Biochemist: A lone tryptophan sits amid the largely helical site on our target, a phasin domain-containing protein from Rhodovulum.

The target sequence is MSKTPATPSATAALEAALRAQAEGWGMMAWMGATMADHVRRTGSEMAAFARDEARRNAEAMQRLAACRTPESLTDWQGDYLGETVAVCRDEAERLARMQAEVCDVTLNRMTGWRD

The starting minibinder, 71 residues long, is SPKGKRLAKQIRKNHRKAVKENRDLMGAGSPQGKAVVKKVKRVHKITLKILKALDDGDEEGIEAVVEEALA

Structure prediction before any mutation:
Amino acid sequence: MSKTPATPSATAALEAALRAQAEGWGMMAWMGATMADHVRRTGSEMAAFARDEARRNAEAMQRLAACRTPESLTDWQGDYLGETVAVCRDEAERLARMQAEVCDVTLNRMTGWRD
Amino acid sequence: SPKGKRLAKQIRKNHRKAVKENRDLMGAGSPQGKAVVKKVKRVHKITLKILKALDDGDEEGIEAVVEEALA
Repeated sequence: MSKTPATPSATAALEAALRAQAEGWGMMAWMGATMADHVRRTGSEMAAFARDEARRNAEAMQRLAACRTPESLTDWQGDYLGETVAVCRDEAERLARMQAEVCDVTLNRMTGWRD
Repeated sequence: SPKGKRLAKQIRKNHRKAVKENRDLMGAGSPQGKAVVKKVKRVHKITLKILKALDDGDEEGIEAVVEEALA
């Protein structure tokens, strides 16, 4: 064992460089797959929300068609507006959580990769 | 009418509350926030039209506005 300094042999240095290059390609492939999955999941969530929103709007219009007093009308307006703001906020929070999860998984992988 | 004016005031209050709440939750100028404001404004117009028709006893006007809203 003649190489007591921290300097590796030329062969060991070459092997370390090739390993680092392969690990870099693996990281790139993993990140690409992770981002593609995130886009797919986000798109699926947005499609489900759009379908639920269309159903909610149709139901709200049916309730409007049944309003025959001014008091039921103001109740309808208040309820529908409150629902609209609430469901849109919930969707925005859900999408933000999905983004945060991808960021956390990516960061943990990058941190573990360096180790 | 006094009843009509009181209810119109309530309708405006509900509208302003929804706009303020949306701005507070979504932030001013976001695309999602702007889309919600557009819907809130449309609901406000529909509600005022129906209130006016109810005040006037115009049953056919109520049905016309409801049919427009369903389209």

How do they fit together?

Structural biologist: Every structure and outcome here is a computed prediction, untested by experiment. Binder helix 2 lays V43 against that tryptophan, target W76, with T47 and I50 on target L73. Helix 1 meets target Q77 through I11 and N14, while helix 3 rests on target M61 and A65. This design is our initial running best.

Biochemist: What does the binder mutant H44N/V66I do?

Structural biologist: It is disfavored by the calculation. Originally, H44 grazes target Q77 and V66 sits against target A65. The mutant cannot be placed reliably, so its contacts offer no explanation.

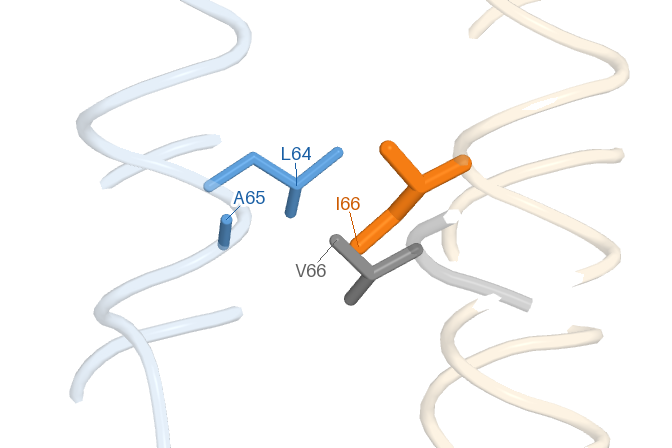
Binder substitution V66I near target L64 and A65, with the old side chain gray, the new one orange and target residues blue. Each close-up shows one of several predicted models, with close polar atoms joined by dashes; a bond that most other predictions lack is treated as absent in the text.

Biochemist: And I11Q/M26Y, both in helix 1?

Structural biologist: The modelled interface deteriorates sharply, leaving no dependable pose. I11 normally lies against target T74 and Q77, and M26 against target C88 and R89. Either added polarity or a stiff ring replacing flexible methionine could spoil that packing.

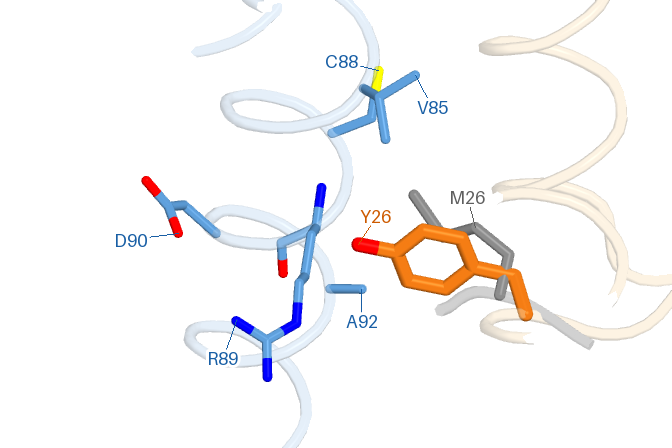
M26Y laid onto the earlier pose, near target C88 and R89.

Biochemist: What about N14Y/T47H?

Structural biologist: It is predicted to diminish binding greatly. N14 hydrogen-bonds to target Q77, which T47 also touches. Two rings may crowd that glutamine, though the mutant's placement is too uncertain to tell.

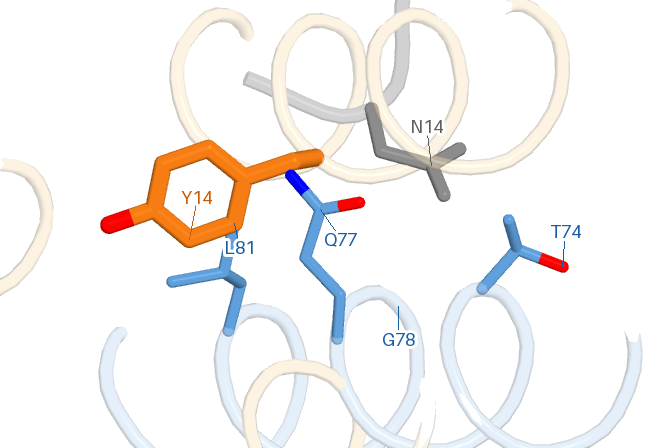
N14Y laid onto the earlier pose, near target T74, Q77 and L81.

Biochemist: How does E21I/A69S fare?

Structural biologist: The calculation strongly disfavors it and finds no convincing arrangement. E21 only brushes target V85, as A69 does target M61, so the contacts don't explain so large an effect.

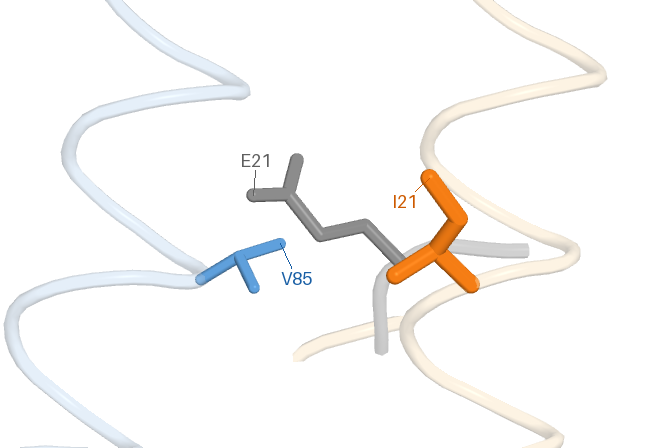
E21I laid onto the earlier pose, beside target V85.

Biochemist: And E21Q/V40G?

Structural biologist: That pair is predicted to be very damaging, with no trustworthy pose. Glycine removes the side chain that V40 rests on target L81, and may also loosen helix 2. The share due to E21Q, near target V85, cannot be separated.

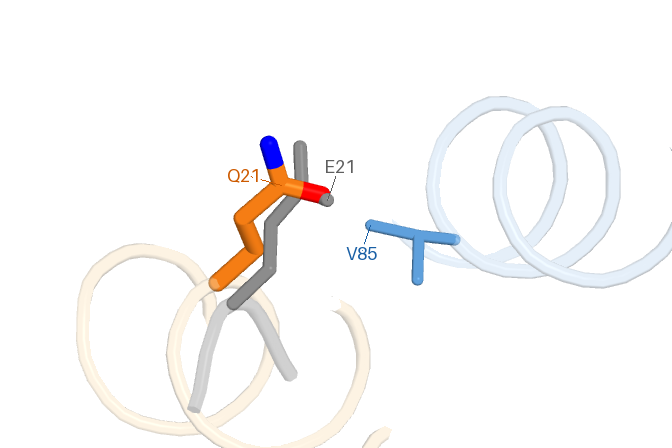
E21Q beside target V85.

Biochemist: What happens with H44E/L54V?

Structural biologist: The modelled interface deteriorates, and the binder's position becomes uncertain. L54, late in helix 2, reaches target R68 and P70, where valine may fall short. H44E meanwhile adds a charge near target Q77.

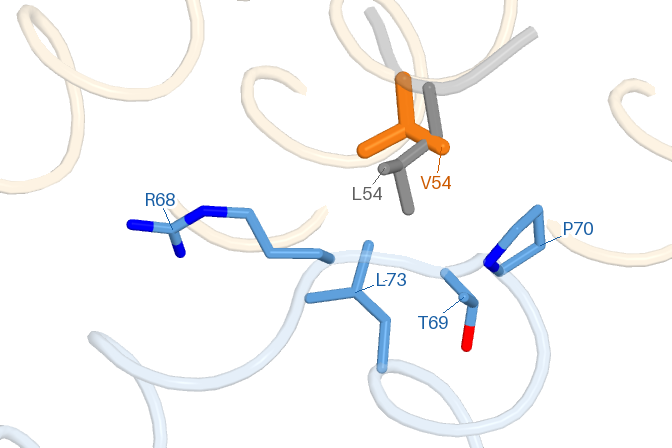
L54V near target R68, T69, P70 and L73.

Biochemist: What of M26Y/V43L?

Structural biologist: It is heavily disfavored by the calculation, with no reliable complex. V43 nestles among target W76, Y80 and L81, where leucine might not fit, but tyrosine near target C88 could equally be responsible.

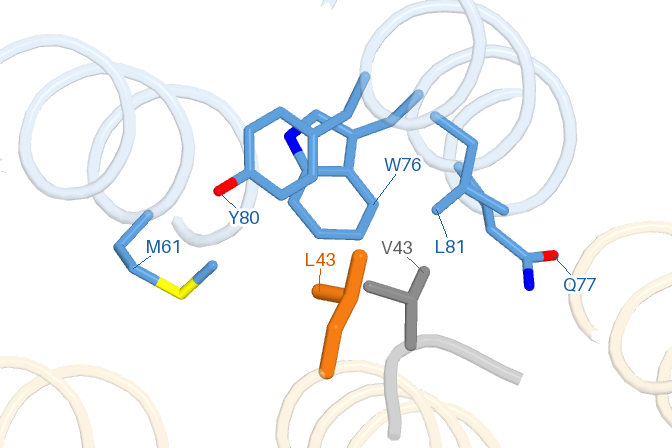
V43L near target W76, Y80 and L81.

Biochemist: And L25E/A69L?

Structural biologist: It is predicted to be tolerated, without displacing the running best. Glutamate keeps the old leucine's contact with target R89, and L69 settles onto target M61, which alanine hardly reaches. Binder R6 also gains a salt bridge to target E71, yet these additions bring no net benefit.

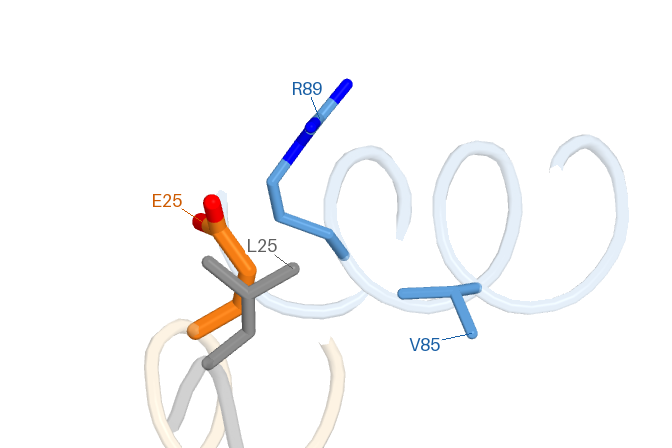
L25E beside target V85 and R89.

Biochemist: How about N14H/V66F?

Structural biologist: Predicted binding diminishes steeply, and no clear pose emerges. Histidine may fail to reproduce the hydrogen bond to target Q77, or phenylalanine may be too bulky against target A65.

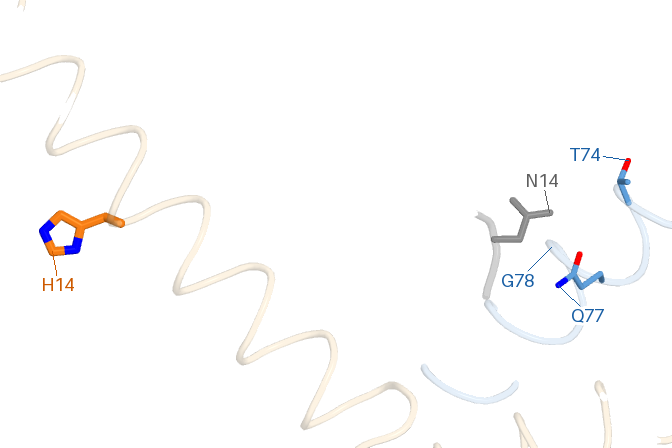
N14H laid onto the earlier pose, near target T74, Q77 and G78.

Biochemist: What does Q10T/E21N give?

Structural biologist: The modelled interface deteriorates badly, with no settled placement. The original helix 1 residues merely skim target T74 and V85, which explains little. Every mutant replacing E21 has fared poorly, but always alongside another substitution.

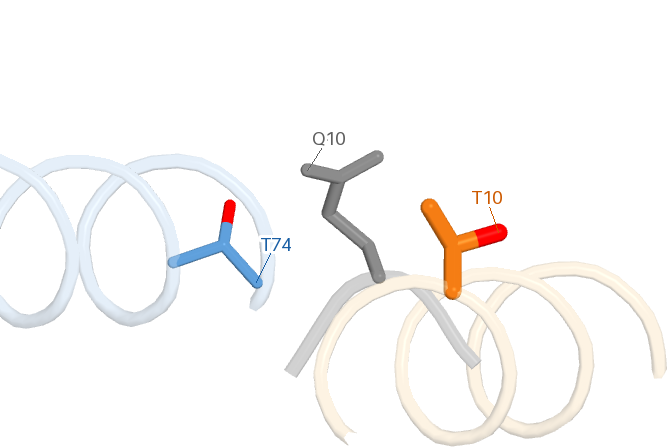
Q10T laid onto the earlier pose, beside target T74.

Biochemist: And K39Q/I50V, in helix 2?

Structural biologist: It is predicted to boost binding greatly and becomes the running best. K39 has a salt bridge to target E53 and a hydrogen bond to target N57, but lies near the target's positive R56. Neutral Q39 instead hydrogen-bonds to target Y80 and leans on T84, plausibly escaping repulsion. V50 keeps the contacts with target L64 and L73. Binder L51 and L54 also reach L73, although L54 leaves target P70. Neither substitution can take sole credit.

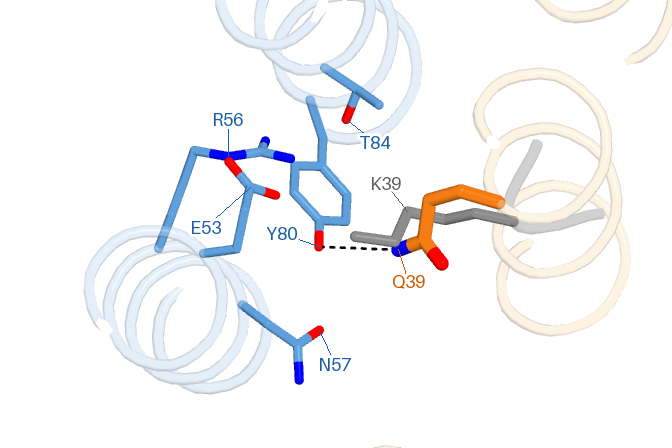
K39Q among target E53, R56, N57, Y80 and T84.

Biochemist: On that background, what does N14Y/L54F do?

Structural biologist: The calculation strongly disfavors it and cannot place it with confidence. Here N14 hydrogen-bonds to target Q77 and the backbone of T74, while L54 touches target R68 and L73. An aromatic ring may be too large at either spot.

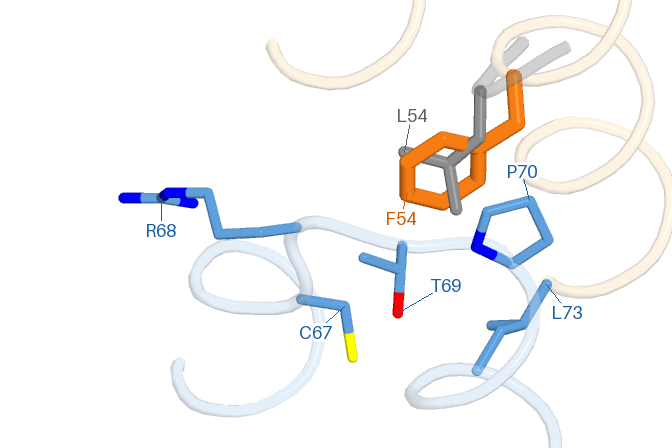
L54F near target R68, P70 and L73.

Biochemist: And N14D/L70A?

Structural biologist: Predicted binding is about unchanged, so the running best stays. Aspartate loses the asparagine's hydrogen bonds, and alanine gives up target A58 and M61, while binder P31 picks up target M46. Those bonds thus seem dispensable, and size may matter more at position 14.

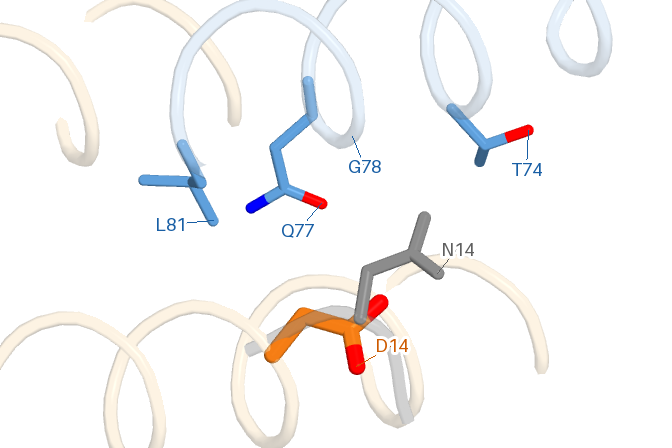
N14D near target T74, Q77 and L81.

Biochemist: What comes of V40L/T47L?

Structural biologist: The modelled interface improves, and both substitutions carry forward. L47 retains threonine's contacts with target L73 and Q77 and adds W76, suggesting that a larger nonpolar side chain suits the tryptophan's surroundings. L40 only grazes target Y80, L81 and T84, whereas valine sits against L81. Binder Q39 gains a hydrogen bond to target N57, and L51 and L54 meet target P70, so the benefit may be distributed.

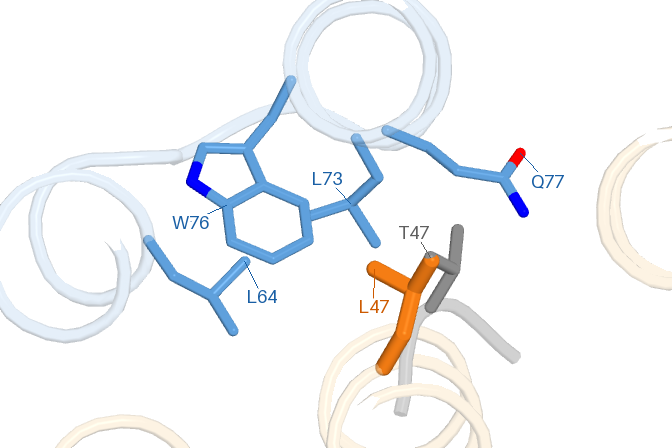
T47L among target L64, L73, W76 and Q77.

Biochemist: How does I46S/L51F compare?

Structural biologist: The calculation is indifferent, and the pair is not kept. Serine mostly surrenders isoleucine's contact with target M61, while phenylalanine covers target P70 and L73 as leucine does. Binder I62 gains target A65, but M26 loses target A92 and L54 loses target P70, perhaps evening things out.

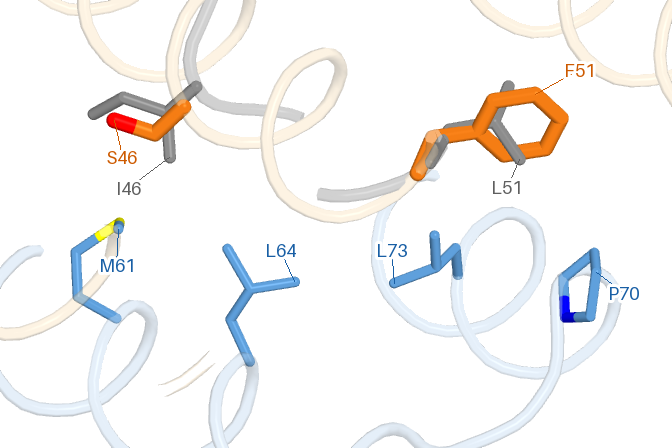
L51F and I46S near target M61, L64, P70 and L73.

Biochemist: And L7H/L70H?

Structural biologist: Both are predicted to be tolerated, leaving the running best as it is. H7 still meets target P70, and H70 keeps target M61, though not A58. These outlying positions on helices 1 and 3 apparently accept more polar side chains.

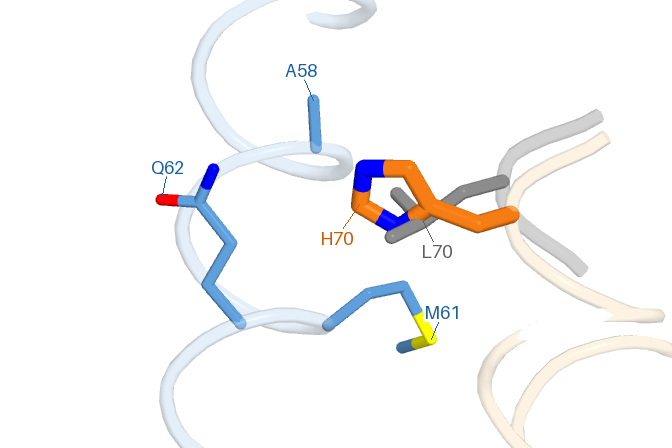
L70H near target A58, M61 and Q62.

Biochemist: What about N22V/V50L?

Structural biologist: This mutant is predicted to be advantageous and becomes the running best. In helix 1, V22 rests on target C88, which asparagine scarcely touches, and binder L25 joins it. A nonpolar partner plausibly suits that cysteine. L50 keeps valine's partners, target L64 and L73, and may fill the space better. Binder Q32 gains target E91, while I46 and V66 leave target M61. The two substitutions' effects are not isolated.

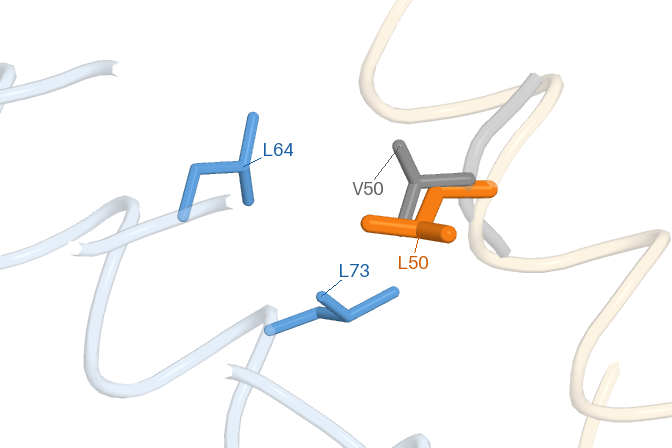
V50L beside target L64 and L73.

Biochemist: And V22Y/V43L?

Structural biologist: The modelled interface deteriorates severely, so neither is kept. Y22 still touches target C88, but L43 loses target W76 while retaining M61 and Y80. Binder E21 loses a salt bridge to target R89, and P31 and Q32 come away from target M46 and F49. Extra bulk at either position may shift the helices.

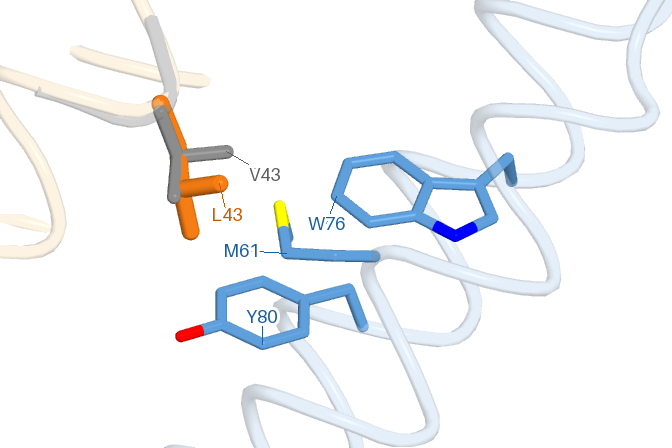
V43L near target M61, W76 and Y80.

Biochemist: Which design comes out best overall?

Structural biologist: The one carrying N22V/K39Q/V40L/T47L/I50L relative to the start. The calculation favors it greatly over that design and models its interface with confidence.

Its sequence is SPKGKRLAKQIRKNHRKAVKEVRDLMGAGSPQGKAVVKQLKRVHKILLKLLKALDDGDEEGIEAVVEEALA

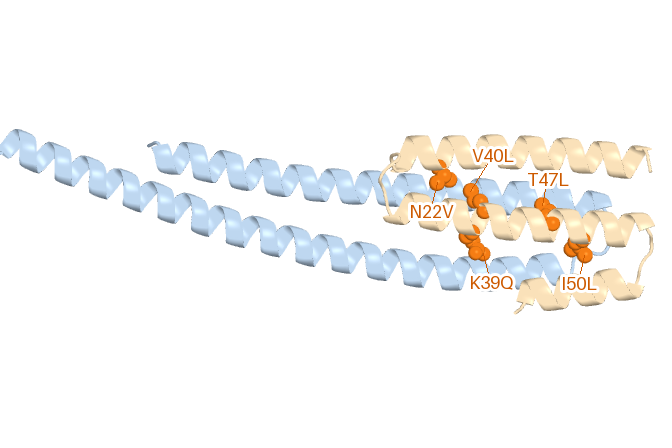
The whole final complex, with the target pale blue, the binder pale orange and side chains that differ from the start as orange spheres.

Biochemist: So what does this target want from a binder?

Structural biologist: The predictions favor an aliphatic stripe along binder helix 2. Compact V43 sits against target M61, W76 and Y80, and L47 meets the same tryptophan. Leucines at 50, 51 and 54 gather around target L73. At binder position 39, the favored designs have neutral glutamine in place of a lysine near target R56.

On helix 1, they favor nonpolar I11 and a small polar residue at 14 beside target Q77, with V22, L25 and M26 around target C88. Binder E21, which ends up paired with target R89, looks worth keeping. Binder positions 7, 69 and 70 appear more forgiving.

They argue against rings at binder positions 14, 22 and 26, leucine at 43, glycine at 40, and valine or phenylalanine at 54. Each warning rests on paired substitutions, so the blame is provisional. Overall, the predictions favor medium-sized nonpolar side chains that reach the target's helices without crowding them.